A nanobody against shikimate kinase, round by round

A phenylalanine on a β-strand, with helices and loops around it, marks this site on shikimate kinase from Thermodesulfobacteriota. The binder is a nanobody of 124 residues. Every structure and outcome here is a model's prediction, and experiments might tell a different story.

Target: MKNVVLTGYRCTGKTSVGRGLATRLRRPFFDTDDLVRERTGMSVRRIVAEQGWASFRAVEKAVIADLASMQGAVVALGGGAVLDPENAAAVKENGRVIWLVADARTIVARMGEDPVSASQRPSLRGTDRLTETVQVLSERTPVYRAAADFTVDTTGKTVDDIAAEIDGFLARIPDMTPPGGTDPCGS

Starting nanobody: QVQLQESGGGLVQTGGSLRLSCKASGRTSDIYYMAWSRQAPGKQREFVASIFSENGITYYSGSVKGRFTVSRDNAKETVYLQMNDLKPEDSAVYYCAAGLDVTMSLSGSHYDYWGRGTQVTVSS

Here is the predicted structure of the unmutated complex.
């Protein structure tokens, strides 16, 4: 039974949707950033600050390789994970990849719930965040699209709505059915 | 309000086998998965194996994969750990654990309910 893999930029709801979907499917849920934290004892931000991006990406890749070898899990990927072609290939080989989409303004609004310290530029009324978000999305969208088997726009939807939409997609794919199960029941 | 009770630990020779049991009682319908964790003296608790209640999907740490098998008897509310080809480094207190939501730790430390543990000692 293949994994369900959620990808997309930060603040698109991967963890919340992933947990909700896993609950509906009665499957285990994993978040790669959480597993990196468990493996290292450090937050992603701290790893990057103290050891650099290359160190973080190496641990992230090891976590993804472990998860890709599993069966029947729901996995939320870090926003940059699929930029590495080896990670993308690993998750696609044994999984169905769902791209969670939100527009840049929605993403920035979700980020804006962070009480940003005075050391950042608070007088920029979200413009630097919005400009960065638009640029990163533009750069990453082709990669997310190429990885995805299914795309869900999260804008204006609840976690339950999005999980139900994904569940409906998965129900039409035979390799998402439990082993030895042929469902004889039609709707 | 879940209680977990391990049994089956003991002393065994290198290369031998043991089967651990963990019986769950109380509000067992809330359990999403059961897991085995172990702790050797002076070491951190580590993940061994897990089994998901509804679909029977199993996960193993790399150190035990191919030697250990986790299984479940739903009628008895019991999970088993069959340990084959035991090595001295498998010596530890083995804990049964249960998770009440779908999020599962692979560190072996972040579960909702724990048993008291059962000692496994592998002699050379």
């Amino acid at each position: 039974m293949k994994n369900v893999v959620l990808t997309g930029y930060r603040c698109t709801g991967k963890t919340s949707v992933g947990r909700g979907l896993a609950t509906r499917l009665r499957r285990p849920f994993f978040d790669t950033d959480d597993l990196v934290r468990e493996r290292t004892g450090m937050s992603v931000r701290r790893i990057v600050a103290e050891q650099g991006w290359a160190s973080f990406r190496a641990v992230e890749k090891a976590v993804i390789a472990d998860l890709a070898s599993m069966q029947g899990a729901v996995v939320a990927l870090g926003g940059g994970a699929v930029l590495d072609p080896e990670n993308a290939a690993a998750v696609k080989e044994n999984g169905r990849v769902i791209w969670l989409v939100a527009d840049a303004r929605t993403i920035v609004a979700r980020m804006g719930e962070d009480p940003v310290s005075a050391s950042q530029r608070p007088s920029l009324r979200g413009t630097d965040r919005l400009t960065e978000t638009v640029q990163v999305l533009s750069e990453r969208t082709p990669v997310y699209r190429a990885a995805a088997d299914f795309t869900v726009d999260t804008t204006g939807k609840t976690v339950d709505d999005i999980a139900a939409e994904i569940d409906g997609f998965l129900a039409r794919i035979p390799d998402m059915t439990p082993p030895g199960g042929t469902d004889p029941c039609g709707s | 309000q879940v209680q977990l009770q391990e049994s089956g630990g003991g002393l065994v020779q290198t290369g031998g086998s043991l089967r651990l049991s963990c019986k769950a009682s109380g509000r067992t319908s809330d359990i999403y998965y059961m897991a085995w964790s172990r702790q050797a003296p002076g070491k951190q608790r580590e993940f061994v194996a897990s089994i998901f209640s509804e679909n029977g999907i199993t996960y193993y740490s790399g150190s035990v994969k191919g030697r250990f098998t986790v299984s479940r008897d739903n009628a008895k509310e019991t999970v088993y750990l069959q340990m084959n080809d035991l090595k001295p480094e498998d010596s530890a207190v083995y804990y049964c654990a249960a998770g009440l939501d779908v999020t599962m730790s692979l560190s072996g430390s972040h579960y909702d309910y724990w048993g008291r543990g059962t000692q496994v000692t592998v002699s050379s």

Numbering runs sequentially along each chain, without an antibody scheme. That phenylalanine is the target's Phe29. At the start, the binder's CDR3 loop hydrogen-bonds to it backbone to backbone through Val102 and Met104, and reaches the target's Glu38 through residues 105 to 107. CDR2 covers the target's Arg26 to Pro28 and Met70 to Gly72. Each round edits the parent, the best design so far, and only edits that improve on it are kept. Edited positions always belong to the binder.

Round 1. What happens with Tyr32→Ile, Thr103→Pro and Ser107→Thr? Prediction: computed binding goes down sharply. No reliable pose emerges. In the parent, Tyr32 of CDR1 grazes the target's Thr23, Thr103 rests on its Phe29, and Ser107 meets its Glu38. Proline restricts the backbone and may distort the stretch that pairs with the target's strand, though the other edits could share the blame.

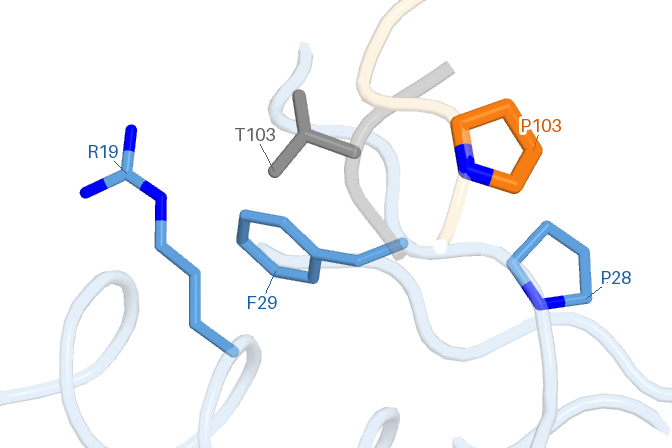
Thr103→Pro near the target's Arg19, Pro28 and Phe29, with the old side chain gray, the new one orange and target residues blue. These views use one predicted model apiece and draw its polar contacts as dashes; the text follows the consensus of the predictions, so the two can differ.

Round 2. How do Phe52→Ile and Val102→Ile fare? Prediction: this is a far poorer predicted binder. The model cannot place it with confidence. The parent's Phe52 lies against the target's Arg26, Arg27 and Pro28, a surface that may suit a flat ring better than a branched chain. Val102 touches the target's Ala22 and Phe29, and this round cannot separate the two edits.

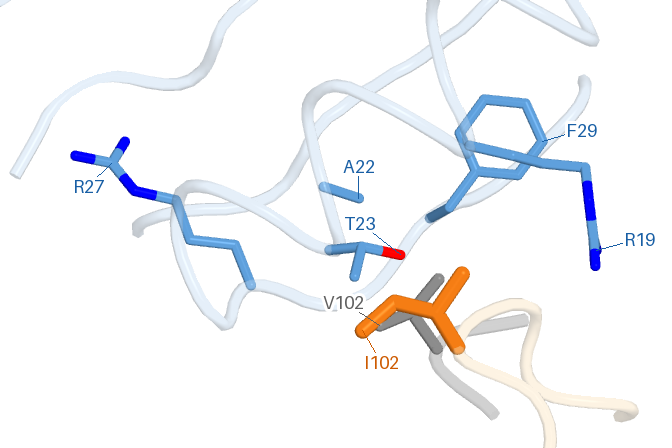
Val102→Ile beside the target's Ala22, Thr23 and Phe29.

Round 3. What about Val102→Ile with His110→Ala? Prediction: computed binding goes up greatly, and this becomes the parent. Ile102 keeps the backbone bond to the target's Phe29 and packs against its Ala22 and now Thr23. His110 only brushed the target's Glu38, and alanine makes no lasting contact. The target's Arg19 gains a salt bridge from the binder's Asp101 and a hydrogen bond from Thr103. Neither edit can claim the gain alone, but Phe52→Ile now looks the likelier culprit in round 2.

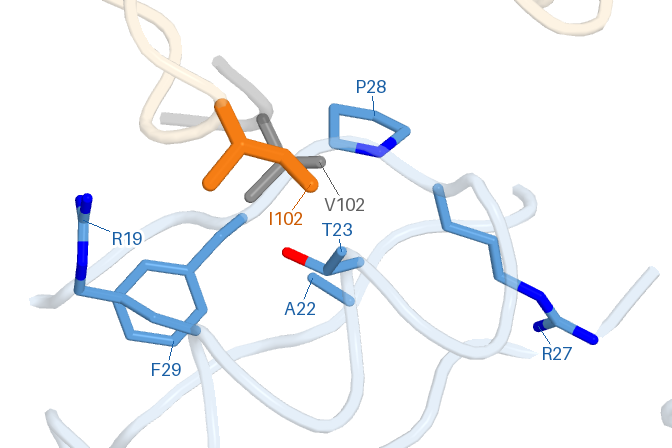
Val102→Ile with the target's Arg19, Ala22, Thr23 and Phe29.

Round 4. Where do Tyr59→Leu, Asp101→Trp and Thr103→Tyr lead? Prediction: to a much poorer predicted binder. No dependable pose remains. The parent's Tyr59 covers the target's Pro28, Phe30 and Met70 and bonds to its Gln71 backbone. Leucine cannot make that bond, and bulky rings replace the small polar partners of the target's Arg19. Any of these changes could matter.

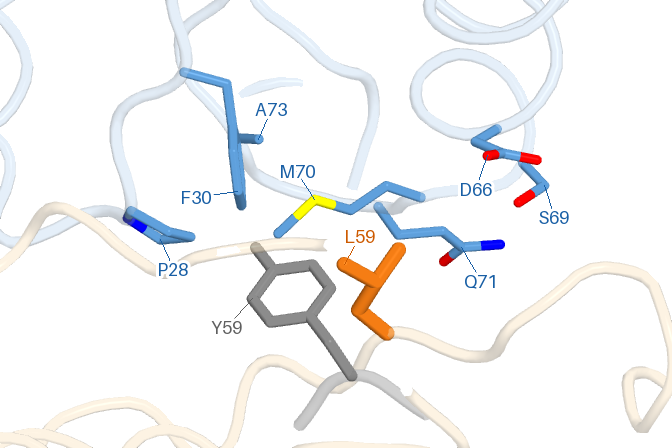
Tyr59→Leu among the target's Pro28, Phe30, Met70 and Gln71.

Round 5. What follows from Met104→Ile and Ser107→Arg? Prediction: computed binding goes down a long way. Ile104 still touches the target's Phe30, but loses methionine's contact with Pro28 and the backbone bond to Phe29. The binder's Thr103 also leaves that phenylalanine. Arg107 stays against the target's Glu38, bonding to its backbone without forming a salt bridge. Disturbed strand pairing is a plausible cause.

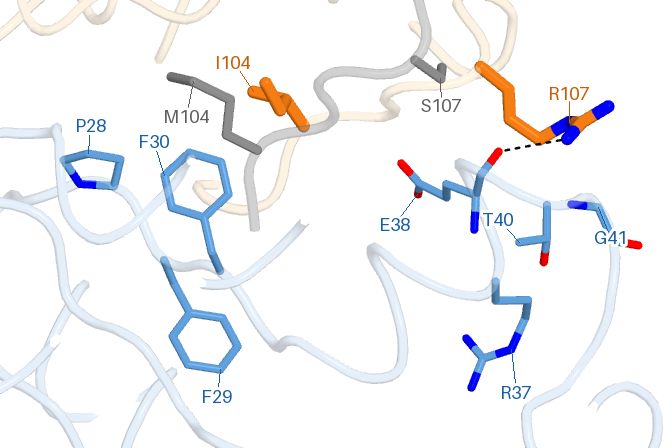
Met104→Ile and Ser107→Arg with the target's Pro28, Phe29, Phe30 and Glu38.

Round 6. What do Ile31→Val and Ile102→Val do? Prediction: they give a poorer predicted binder. Position 31 in CDR1 has no stable contact either way. Val102 keeps the target's Ala22 and the Phe29 backbone bond but lets go of Thr23. That lost packing may contribute, as may an indirect effect from CDR1.

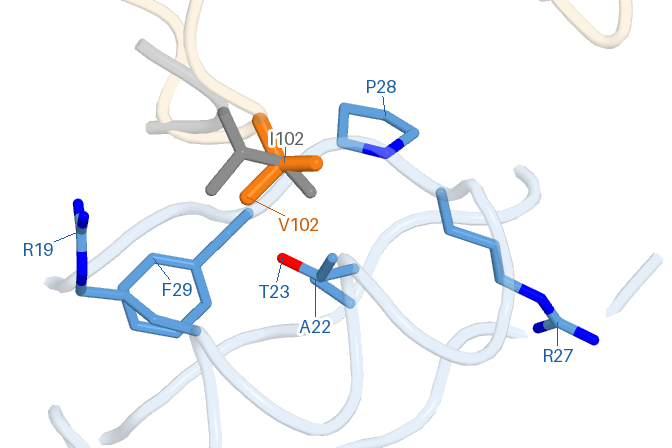
Ile102→Val beside the target's Ala22, Thr23 and Phe29.

Round 7. And Tyr59→Leu with Ile102→Thr? Prediction: computed binding goes down steeply. The pose moves. Leu59 holds the target's Phe30 and Met70 but gives up Pro28 and the Gln71 bond. The more polar Thr102 keeps its backbone pairing and loses the target's Thr23. Both bonds to the target's Arg19 also vanish, so the effects spread beyond the edited positions.

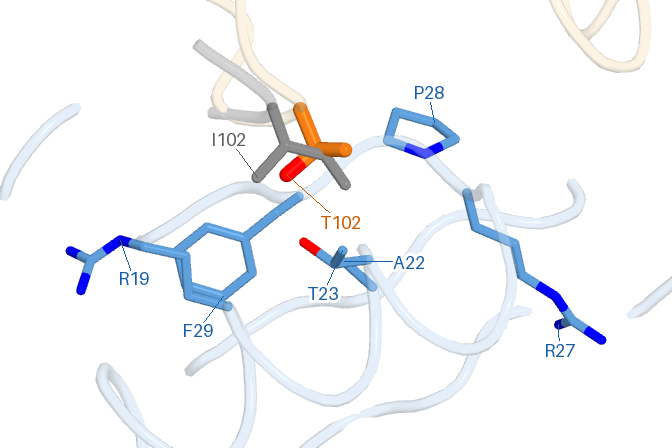
Ile102→Thr near the target's Arg19, Ala22, Thr23 and Phe29.

Round 8. How does the design respond to Asn55→Ser and Ile102→Met? Prediction: it becomes a far poorer predicted binder. Its placement is uncertain. Serine may be too short for the bond that Asn55 of CDR2 makes to the target's Arg26 backbone. Methionine, long and flexible, may also fit less well than isoleucine against the helix carrying the target's Ala22.

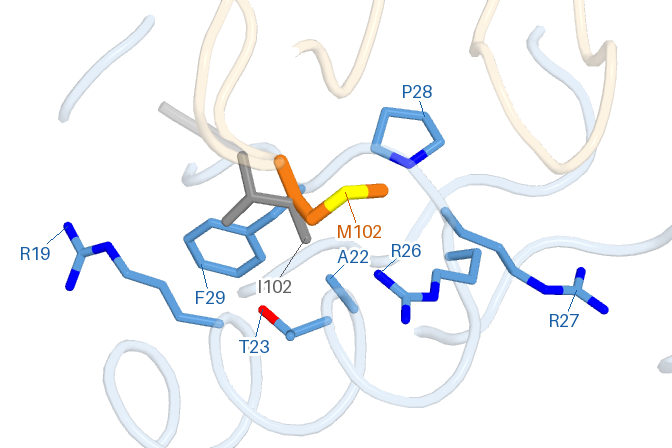
Ile102→Met with the target's Ala22, Thr23, Arg26 and Phe29.

Round 9. What comes of Glu54→Tyr, Tyr59→Val and Asp101→Gln? Prediction: computed binding goes down heavily. Tyr54 still touches the target's Arg26 but cannot form glutamate's salt bridge, and neutral Gln101 loses the target's Arg19. Val59 retains only the target's Met70, while Ile102 slips off its Thr23. Lost charge pairing and thinner packing probably both contribute.

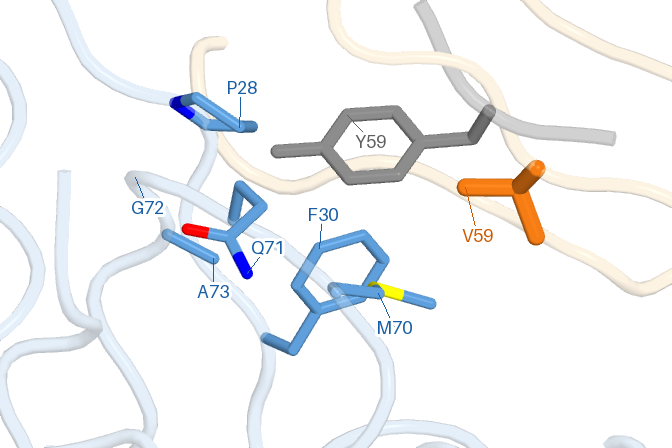
Tyr59→Val among the target's Pro28, Phe30, Met70 and Gln71.

Round 10. What is the effect of Ile57→Val and Leu106→Tyr? Prediction: a much poorer predicted binder results. Position 57 moves from the target's Met1 and Gly72 to Pro28. Tyr106 keeps leucine's contact with the target's Phe30 and reaches Asp31, Asp34 and Leu35, but drops the backbone bond to Glu38. The binder's Asn55 and Tyr59 lose their hydrogen bonds too. The new contacts apparently fail to repay the losses.

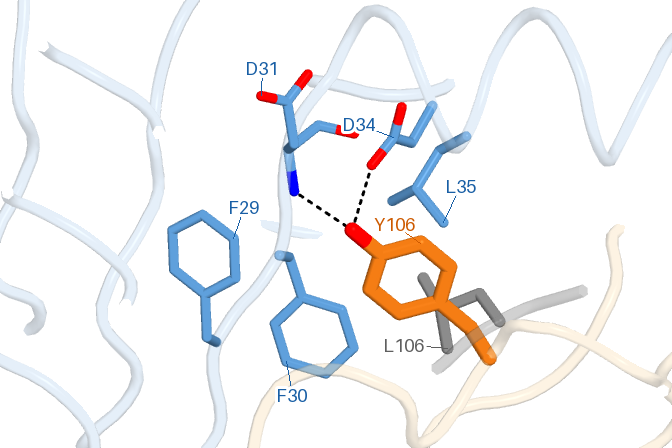
Leu106→Tyr near the target's Phe30, Asp31, Asp34 and Leu35, with the old binder laid onto the new pose.

Round 11. How about Phe52→Tyr, Tyr59→Leu and Ile102→Asp? Prediction: computed binding goes down by a wide margin. The model settles on no trustworthy pose. Aspartate puts a charge where isoleucine packed against the target's Ala22 and Thr23, which is likely costly. Position 59 also loses its ring and position 52 gains a hydroxyl, so the cause stays open.

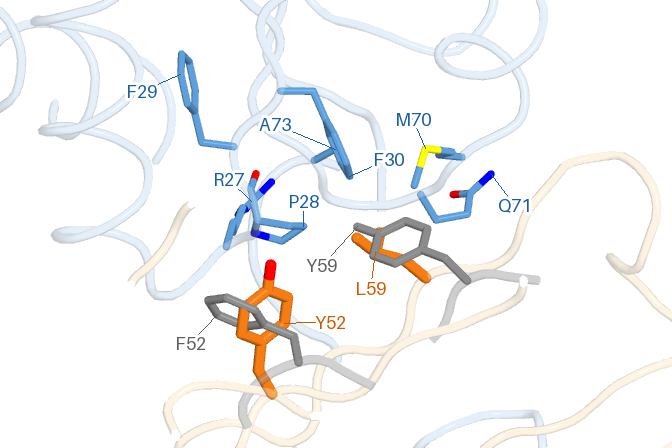
Tyr59→Leu and Phe52→Tyr with the target's Arg27, Pro28, Phe30 and Met70.

Round 12. What do Ile102→Val and Ser107→Arg bring? Prediction: the variant is a far poorer predicted binder. Val102 preserves isoleucine's contacts, whereas Arg107 abandons the target's Glu38. The binder's Ser105 loses that glutamate too, and Asn55 and Tyr59 lose their bonds to the target's backbone. Suspicion falls on the arginine: as in round 5, a nearby opposite charge does not guarantee a salt bridge.

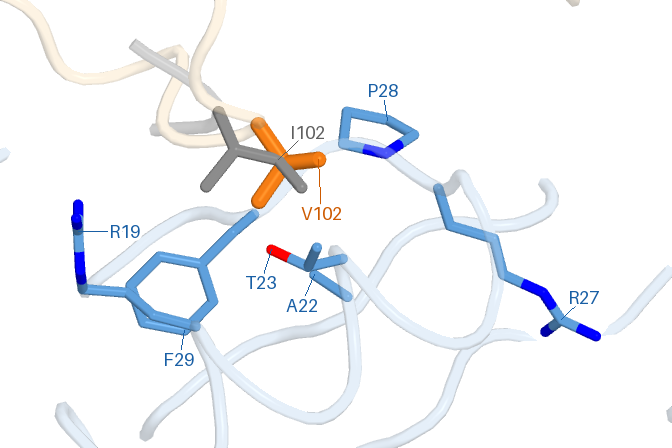
Ile102→Val against the target's Ala22, Thr23 and Phe29.

Round 13. What happens with Phe52→Arg and Leu106→Asp? Prediction: computed binding goes down markedly. No convincing pose is found. Both edits replace hydrophobic packing with charge. Arginine would face the target's Arg26 and Arg27, and aspartate would sit near its Phe30 and Glu38, so repulsion is plausible at either spot.

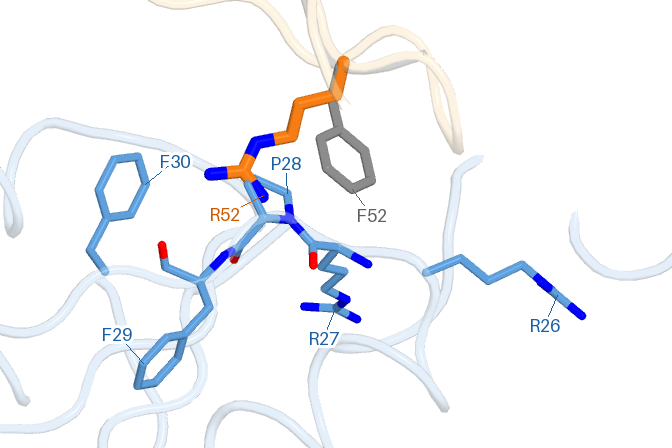
Phe52→Arg by the target's Arg26, Arg27 and Pro28, with the variant laid onto the earlier design's pose.

Round 14. How do Tyr59→Phe, Leu106→His and Ser107→Thr turn out? Prediction: they make a much poorer predicted binder. The nanobody shifts. Phe59 loses the target's Pro28 and Gln71 but gains Leu35 and Leu67. His106 bonds to the target's Phe29 backbone instead of Glu38, which Thr107 hardly reaches. The binder's Lys65 pairs with the target's Asp66, but Phe52 leaves Arg26 and Arg27, and Asp101 leaves Arg19. The trade appears unfavorable.

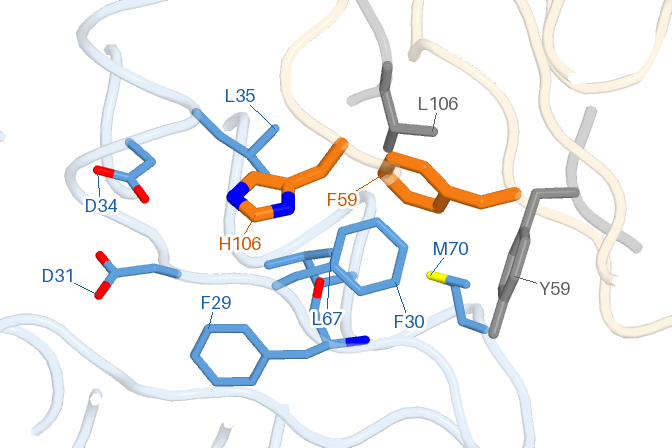
Tyr59→Phe and Leu106→His with the target's Phe29, Phe30, Leu35 and Met70.

Round 15. What of Asp101→Glu and Ile102→Trp? Prediction: computed binding goes down sharply. The complex cannot be modelled confidently. Glutamate keeps the charge that paired with the target's Arg19, though with a longer reach. Tryptophan is the more drastic edit, and is probably too bulky for the space beside the target's Ala22 and Thr23.

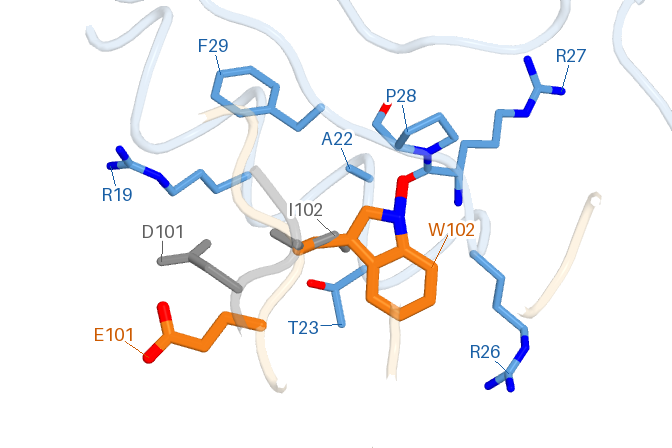
Ile102→Trp and Asp101→Glu near the target's Arg19, Ala22, Thr23 and Phe29.

Round 16. Where do Phe52→Gly, Tyr59→Phe and Ser107→Trp take the design? Prediction: it is a far poorer predicted binder. Glycine gives up the packing on the target's Arg26 to Pro28, and Phe59 stays packed but loses the Gln71 bond. Trp107 spreads over the target's Leu35, Glu38 and Arg39, and the binder's Gly108 and Ser109 add backbone bonds to that glutamate. These gains seemingly cannot offset the losses, notably the ring at 52.

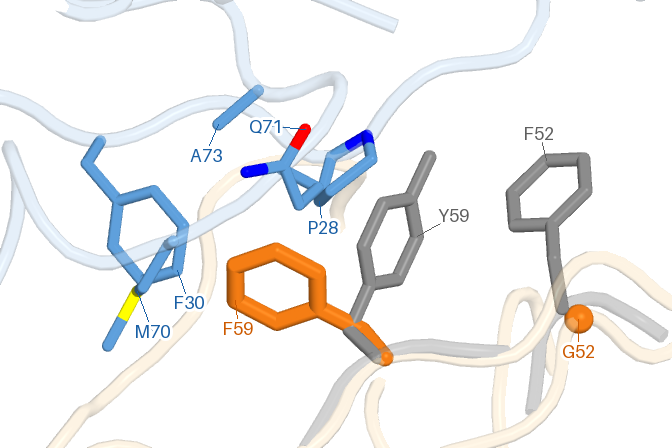
Tyr59→Phe and Phe52→Gly near the target's Pro28, Phe30, Met70 and Gln71, with the old binder laid onto the new pose.

Round 17. What do Ile57→Val, Ile102→Val and Leu106→Thr produce? Prediction: computed binding goes up, and the edits are kept. Val57 leaves the target's Met1 and Gly72 for Pro28 and Phe30, while Val102 holds isoleucine's contacts. Thr106 gives up the target's Phe30 but adds a side-chain hydrogen bond to Glu38 alongside its backbone bond. The binder's Asn55 switches from the target's Arg26 to Gly72, and Tyr59 trades the target's Pro28 and Gln71 for Leu35 and a bond to Arg39. Threonine's hydroxyl may help, but no variant isolates it.

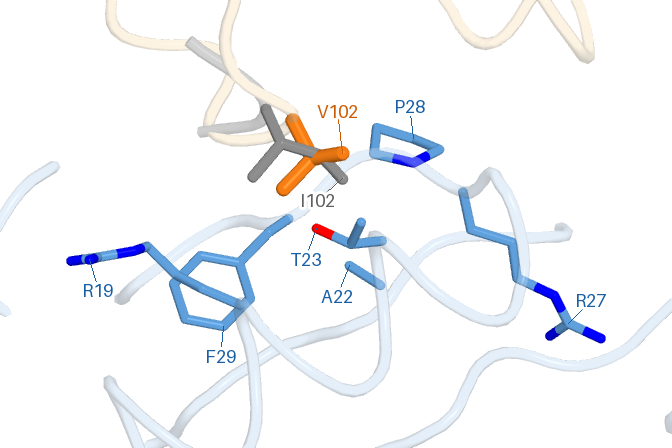
Ile102→Val with the target's Ala22, Thr23 and Phe29.

The round 17 design is the best overall, a far better predicted binder than the start, with a confidently modelled interface. It carries Ile57→Val, Leu106→Thr and His110→Ala, and position 102 is back to valine.

Final nanobody: QVQLQESGGGLVQTGGSLRLSCKASGRTSDIYYMAWSRQAPGKQREFVASIFSENGVTYYSGSVKGRFTVSRDNAKETVYLQMNDLKPEDSAVYYCAAGLDVTMSTSGSAYDYWGRGTQVTVSS

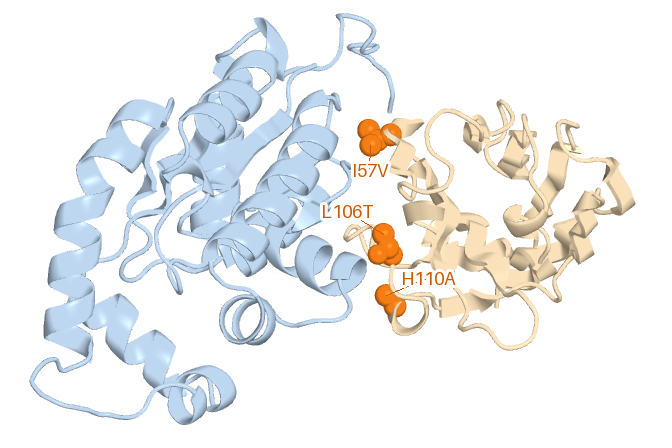
The whole final complex, with the target pale blue, the binder pale orange and side chains that differ from the start as orange spheres.

What does this target want? The predictions favor a CDR3 that pairs with the backbone of the target's Phe29, using valine or isoleucine at 102, threonine at 103 and methionine at 104. They favor small hydroxyl-bearing residues at 105 to 107 around the target's Glu38, and alanine accompanies both gains at 110. On the CDR2 side, they favor Phe52 against the target's Arg26 to Pro28, Asn55 as a hydrogen-bond partner, a compact hydrophobic residue at 57, and Tyr59 over the target's Phe30 and Met70. The binder's framework Lys65 adds a salt bridge to the target's Asp66, while the bonds to its Arg19 are absent from the final interface.

The predictions disfavor replacing Phe52 or Tyr59, proline at 103, charge or extra bulk at 102, and large side chains at 106 or 107. Because every round combines edits, these are patterns across variants, and no single substitution is tested alone.